How do you grip a protein surface that is partly greasy and partly polar? Exposed hydrocarbon offers something to bury, but any polar group covered along with it loses its water and needs a new partner. That is the problem posed by a patch of helix and loop on the Stress responsive A/B Barrel Domain from Gammaproteobacteria, and our binder is a nanobody.

The target sequence: MMKHIVLLQFKESLTAQEIKEAFILLEGLGKTIPQIKSFKCGKYDSNEGMNHGFEYGFEIEFDNAEDRDIYLFHPDHVAVAGKVIPLLKNGTDSLMAFDYDPTKGL

The starting nanobody: DVQLQASGGGSVQAGGSLRLSCVASQNVFNKYFSGWYRQVPGSQRERVALIRGKNTDYAGSVEGRFTISRDNAKNSIYLQMNNLKPEDSAVYYCRALYYGDYWGQGTQVTVSS

Predicted structure:
Amino acid sequence: MMKHIVLLQFKESLTAQEIKEAFILLEGLGKTIPQIKSFKCGKYDSNEGMNHGFEYGFEIEFDNAEDRDIYLFHPDHVAVAGKVIPLLKNGTDSLMAFDYDPTKGL
Amino acid sequence: DVQLQASGGGSVQAGGSLRLSCVASQNVFNKYFSGWYRQVPGSQRERVALIRGKNTDYAGSVEGRFTISRDNAKNSIYLQMNNLKPEDSAVYYCRALYYGDYWGQGTQVTVSS
């Protein structure tokens, strides 16, 4: 199993609707990339305030690391990345990715 | 404010080779996806080669003939094109994703049969 967690910080000028449309594009990848086993997304929801400006995120589940790599280089993913990254406050500096296998532990 | 400058295009006989270069005004080729696309008149730009970190990806029509590379010290990416075919004739564009989606102005490749 491979979890792919992505946190995003959008430009302050984006509306809630524009952010939703970006996530519709991301979720739509599951229609064309069979390696995507699960897609979930949401807005930061905690009074702790430890999110460092990253107000949104999504999580993708893959069967293994090879399938995650197929997703990363998939033409549809690269096309969606080309639309989403310009909406971020500081491009890829406003994107935090964290990938791990929760069945392996430490 | 990132500028990409593509060069190295030209005319060549089928079976020949060319090397394309793309120089960026800033260090942008080691951040995310970078690569080369091509376009013939009346068609959409199509992916030719991508590089991200140590991984590369090629369109099936060029695999084994083209090689993408990156020199971070020179803020540059390259496309070595071998065994060129007339169907490789196109305008070739370099691209980088970082703060935005940056494109070079293009360089023409013409392959004569």

Every structure and binding effect here is a computed prediction and may be mistaken. Residues are numbered sequentially along each chain, not by an antibody scheme. Substitutions are always in the nanobody, and each mutant is compared with the working design, the best one so far.

## Across the binding loops

What does F33->H + D57->V + Y98->D + G100->K do? F33 rests on the target's L72, F73 and V78, D57 meets F73, and G100 grazes P86. Y98 pairs backbones with the target's T92 and hydrogen-bonds to D93.

The predicted effect is negative, and no reliable pose emerges. Placing an acid where it could repel D93 is one plausible cause among several.

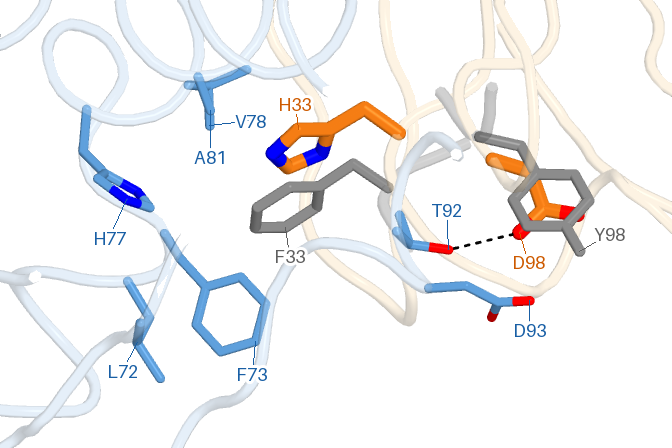
F33->H and Y98->D near the target's F73, V78, T92 and D93, with old side chains gray, new ones orange and target residues blue. The close-ups each come from a single predicted structure, whose polar contacts are dashed; the text follows the consensus of the predictions, so the two can differ.

## Trimming polar groups

How does D57->A + Y99->F fare? D57 lies against the target's F73, while Y99 touches N90 and hydrogen-bonds to D93.

The prediction is essentially level, so the starting design stays. A57 and F99 still touch F73 and N90, and the nanobody's R47 gains a hydrogen bond to F73's backbone. The lost bond to D93 seems dispensable, or is compensated.

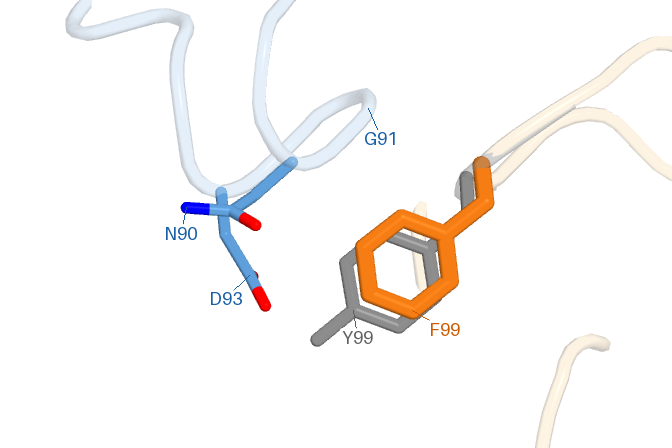
Y99->F beside the target's N90, G91 and D93.

## Charges in CDR3

What about Y99->K + G100->D? These replace the tyrosine that meets the target's N90 and D93 and the glycine skimming P86.

This mutant comes out far ahead in the prediction and becomes the working design. K99 lies against G91, and D100 only brushes P86. Lysine may suit the neighborhood of acidic D93, but no salt bridge appears, and these modest contacts do not explain the gain.

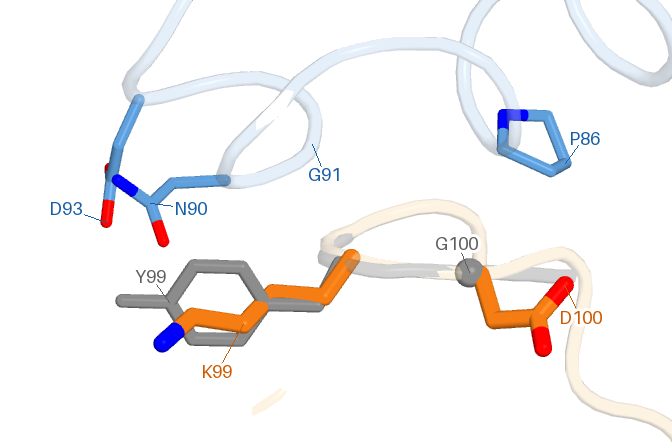
Y99->K and G100->D with the target's P86, N90, G91 and D93.

## Position 56

Does T56->M matter? This CDR2 threonine hardly reaches the target's F73.

The predicted effect is negligible, and we keep threonine. Methionine finds no lasting contact, so its extra hydrocarbon probably goes unused.

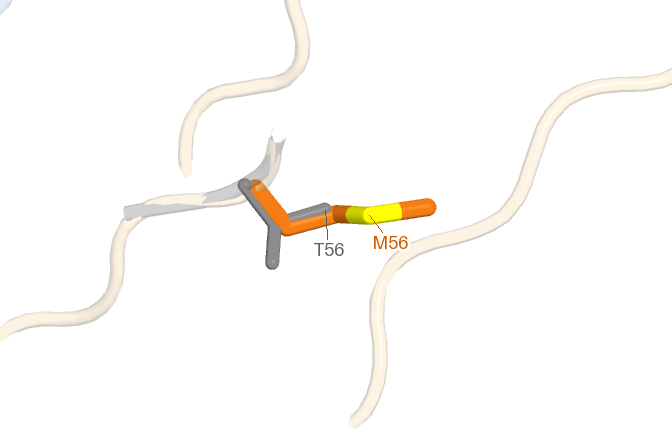
T56->M, with no target residue close enough to draw.

## The CDR1 tyrosine

What happens with Y32->V? The tyrosine spans the target's A81, I85 and T92.

The predicted effect is strongly negative, so Y32 stays. Valine reaches only T92, and the nanobody's F33 loses F73. New contacts elsewhere, including a salt bridge from the nanobody's K31 to D93, do not compensate. Valine is probably too short to cover the hydrophobic helix face.

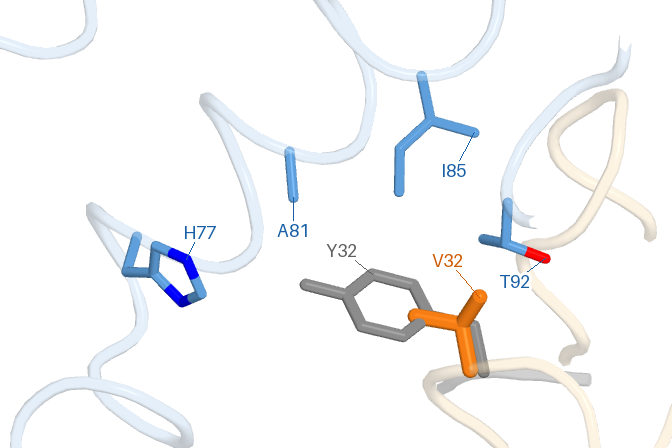
Y32->V near the target's H77, A81, I85 and T92.

## Position 52

How does R52->H compare? In the working design, this arginine makes only glancing contact with the target's L72 and F73.

Histidine comes out ahead in the prediction and is carried forward. It settles against F73, and the nanobody's F33 gains contact with H77. A compact ring likely fits this aromatic surface better than a long, charged chain.

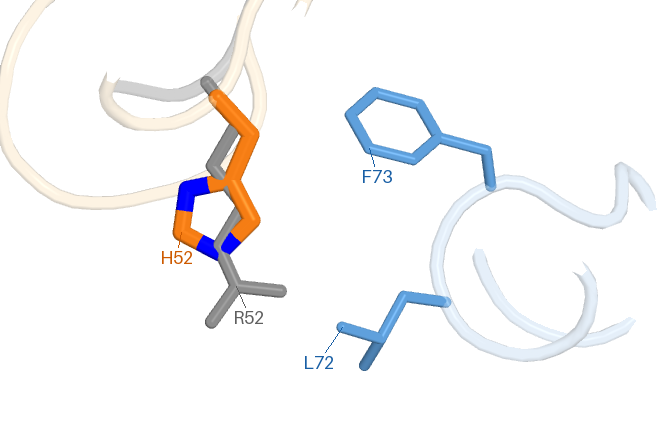
R52->H beside the target's L72 and F73.

## Position 54

What follows from K54->G? This CDR2 lysine has no persistent contact with the target.

The mutant falls behind in the prediction and is dropped. Glycine makes no contact either, but the nanobody's L50 loses V78 and its D100 loses P86. Glycine's flexibility may loosen the loop and shift the fit.

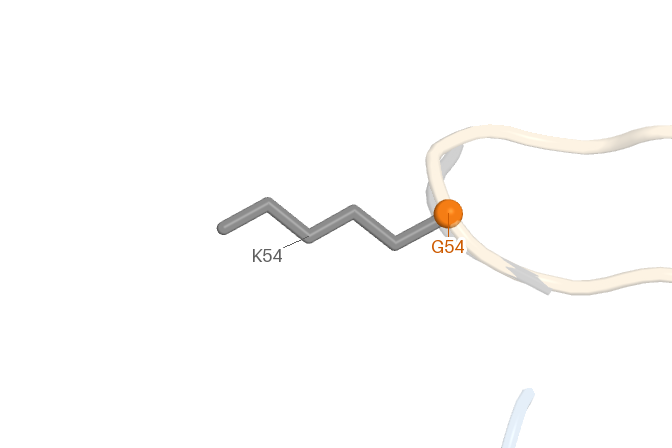
K54->G, with the old binder laid onto the new pose and no target residue near enough to draw.

## Position 57

What does D57->V do alone? The aspartate sits against the target's F73.

The predicted result is a draw, and D57 remains. Valine also touches F73, and R47's bond to the target backbone reappears. With alanine tolerated earlier, this position seems undemanding.

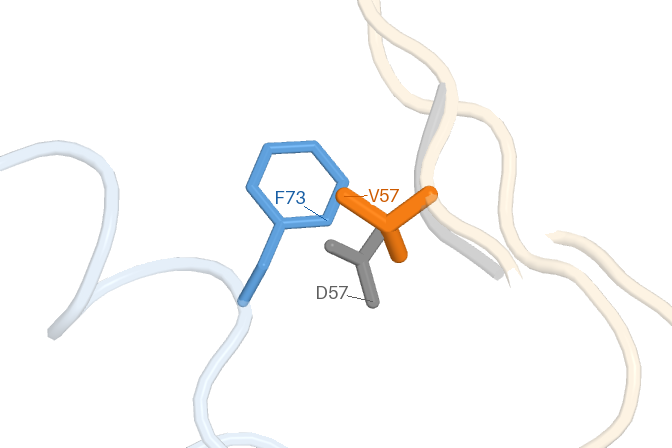
D57->V next to the target's F73.

## Position 34

Does S34->A make a difference? The serine has no stable target contact.

The prediction scarcely moves, so the substitution is not adopted here. Alanine also stays clear of the target, and although R47 again reaches F73's backbone, that bond brings no evident benefit.

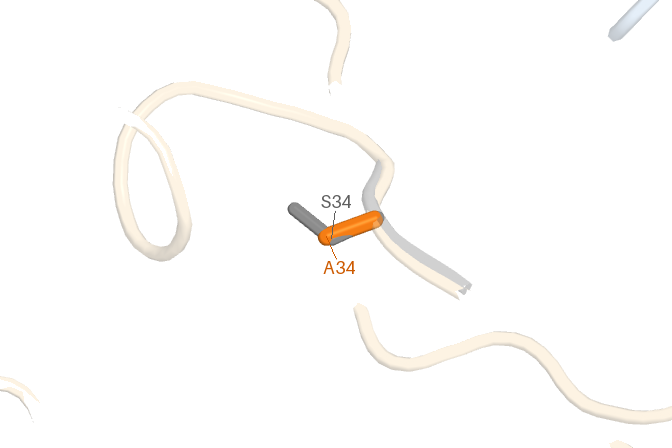
S34->A, with no target residue within drawing range.

## Position 100

What about D100->S? By now the aspartate rests on the target's P86.

The predicted effect is neutral, and D100 stays. Serine merely grazes P86, suggesting that neither this contact nor the negative charge is essential.

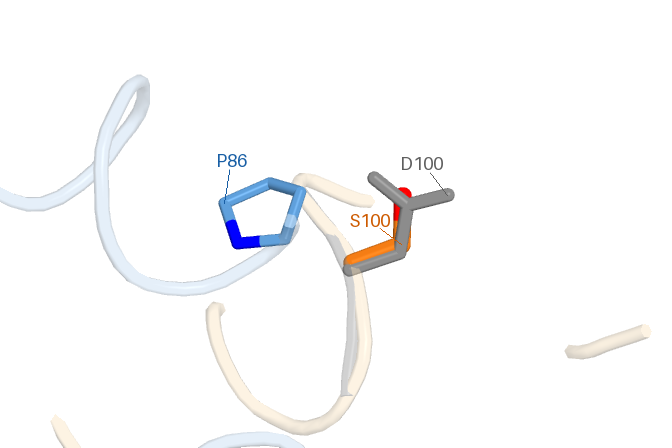
D100->S beside the target's P86.

## Histidine at 50

How does the interface take L50->H? Leucine nestles against the target's F73 and V78.

The mutant lands far behind in the prediction and is discarded. The nanobody adopts a different pose, with H50 hydrogen-bonded to T92. A polar ring is probably a poor match for the greasy patch that leucine covers.

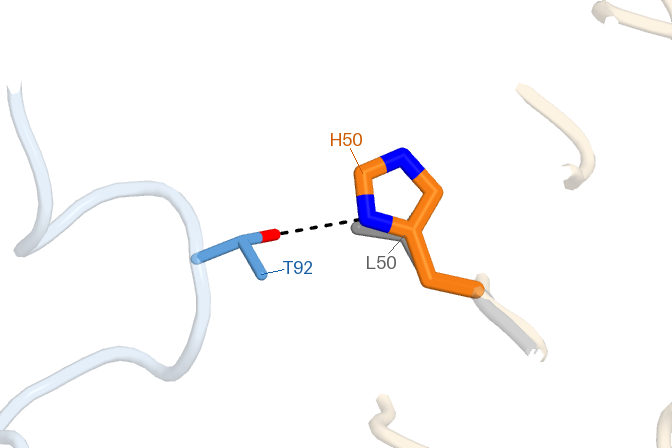
L50->H and the target's T92, with the old binder laid onto the new pose.

## Amides, alanine and arginine

What comes of S34->A + N55->R + D57->N + D101->N? S34 has no steady partner, N55 and D57 touch the target's F73, and D101 skims G82 and P86.

The predicted effect is positive, and all four enter the working design. R55 forms a salt bridge with D69, R55 and N57 both touch F73, and N101 hydrogen-bonds to G82's backbone. The nanobody's L97 and K99 also pick up I85 and N90. Better polar pairing may help, but no single substitution can take the credit.

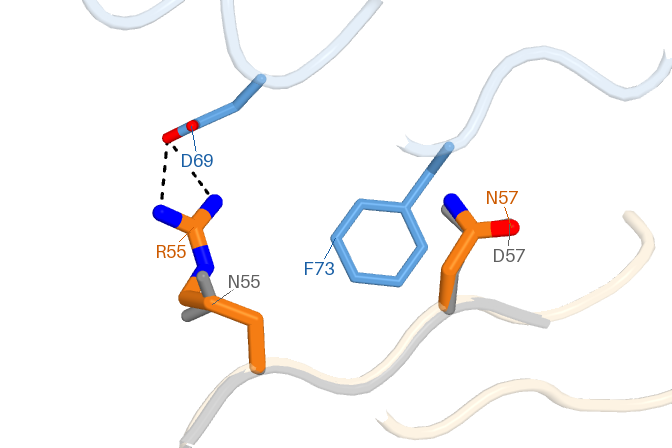
N55->R and D57->N with the target's D69 and F73.

## Tyrosine and proline

What does R55->Y + Y98->P bring? R55 contacts the target's D69 and F73, while Y98 bonds to T92's backbone and to D93.

The predicted effect is sharply negative, with no trustworthy pose, and we keep neither. Proline lacks a backbone NH and constrains the loop, so it could disrupt the pairing with T92, though position 55 may contribute too.

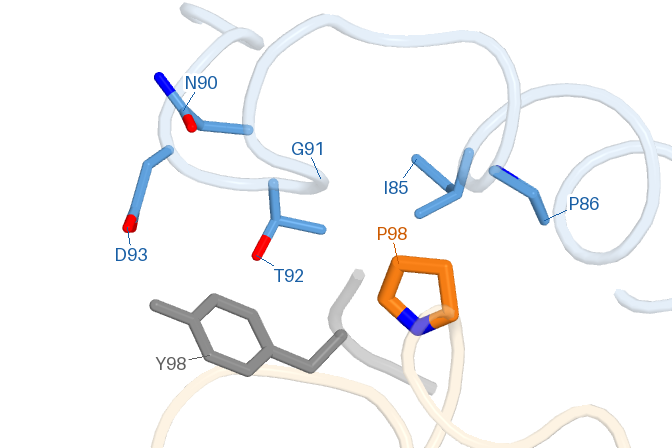
Y98->P near the target's N90, T92 and D93, with the mutant laid onto the earlier pose.

## Hydroxyls in CDR3

How about L97->S + Y98->T? L97 covers the target's A81, G82 and I85, next to Y98's contacts with T92 and D93.

This pair comes out far behind in the prediction and is set aside. No dependable pose is found. Small polar side chains probably leave too much surface uncovered, but their effects cannot be separated.

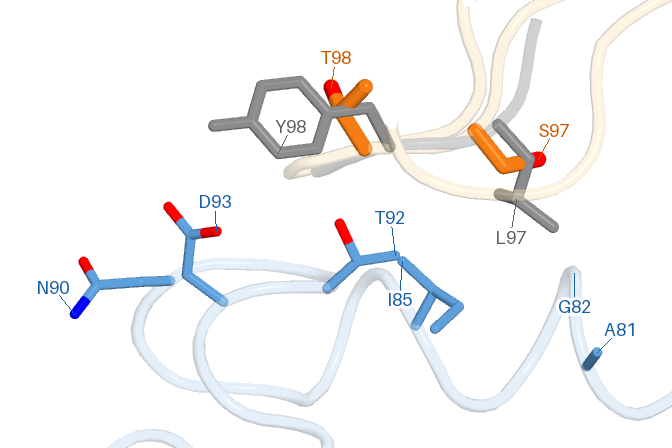
L97->S and Y98->T near the target's A81, G82, I85, T92 and D93.

## Around the rim

What happens with K31->Q + R55->L + N57->I + D100->W? K31 hydrogen-bonds through backbone to the target's T92, R55 pairs with D69, R55 and N57 touch F73, and D100 meets P86.

The predicted effect is heavily negative, leaving the working design unchanged. L55, I57 and W100 keep the F73 and P86 contacts, but the salt bridge disappears and Q31 barely reaches T92 and D93. The added hydrophobic bulk apparently cannot offset the combined losses.

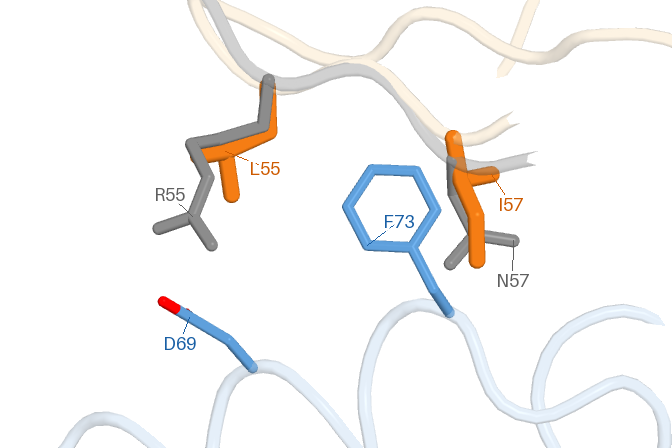
R55->L and N57->I beside the target's D69 and F73.

## CDR2 and CDR3 together

How does L50->N + R55->S + Y98->R + N101->R fare? L50 covers the target's F73 and V78, R55 pairs with D69, Y98 holds T92 and D93, and N101 bonds to G82.

The mutant trails badly in the prediction, yields no convincing pose and is dropped. Both ends of the interface are disturbed, so the cause is unclear, though a polar residue at 50 was costly before.

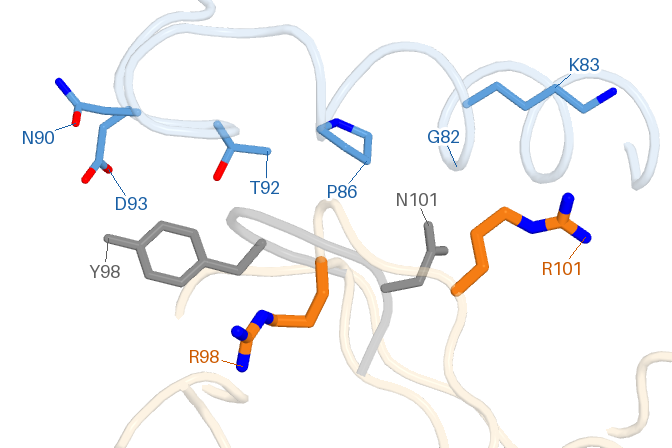
Y98->R and N101->R near the target's G82, P86, T92 and D93, with the mutant laid onto the earlier pose.

## Tryptophan at 50

What does L50->W do? Again the substitution replaces the leucine on the target's F73 and V78.

The two come out about even in the prediction, so leucine stays. Tryptophan keeps both contacts and adds P75, while the nanobody's F33 loses H77. Hydrophobic character seems to matter more here than exact size.

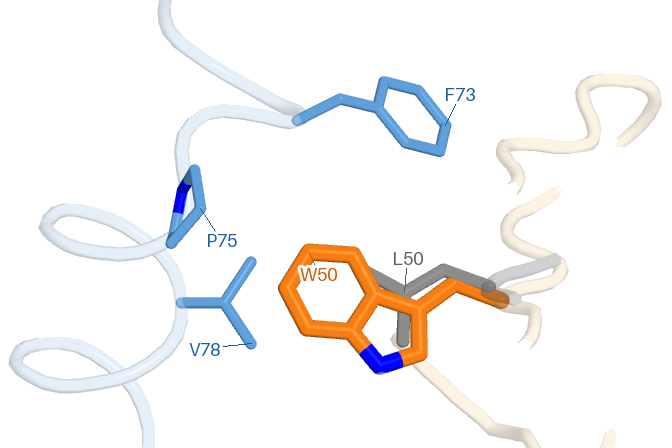
L50->W against the target's F73, P75 and V78.

## Alanine at 55

What is the effect of R55->A? Arginine touches the target's F73 and forms the salt bridge with D69.

The predicted change is minimal, and R55 is retained. Alanine still meets F73, R47 gains its bond to the target backbone, and L50 loses V78. The salt bridge looks optional, perhaps because water competes for exposed charges.

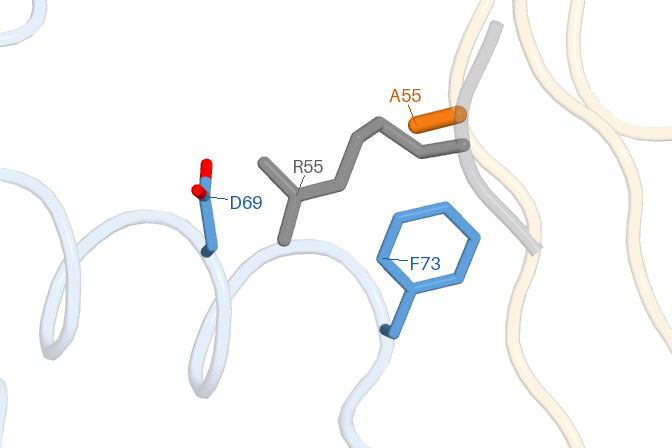
R55->A near the target's D69 and F73.

## What this target wants

The best design carries S34->A + R52->H + N55->R + D57->N + Y99->K + G100->D + D101->N. It comes out far ahead of the start in the prediction, with a confidently modelled interface.

Its sequence: DVQLQASGGGSVQAGGSLRLSCVASQNVFNKYFAGWYRQVPGSQRERVALIHGKRTNYAGSVEGRFTISRDNAKNSIYLQMNNLKPEDSAVYYCRALYKDNYWGQGTQVTVSS

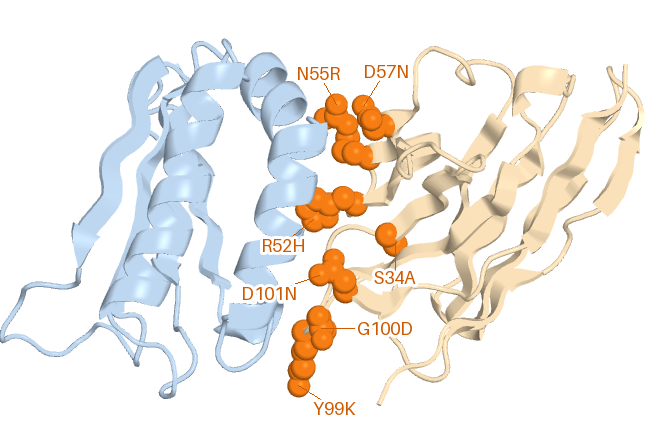
The final complex, with the target pale blue, the binder pale orange and side chains that differ from the start as orange spheres.

The predictions favor hydrophobic cover for the target's helical surface. Around F73 and V78, the nanobody uses F33, leucine or tryptophan at 50, and histidine in preference to arginine at 52. Over A81 and I85, it uses the large Y32 ring alongside L97.

At the polar edge, they favor keeping Y98 paired with the target's T92 and D93. Every mutant replacing it loses a reliable pose, though it is never changed alone. K99 and N101 arrive in successful combinations, while positions 34, 55, 56, 57 and 100 each tolerate at least one alternative.

The predictions argue against shrinking Y32 to valine, making position 50 polar, or putting glycine at 54, even though that position does not touch the target.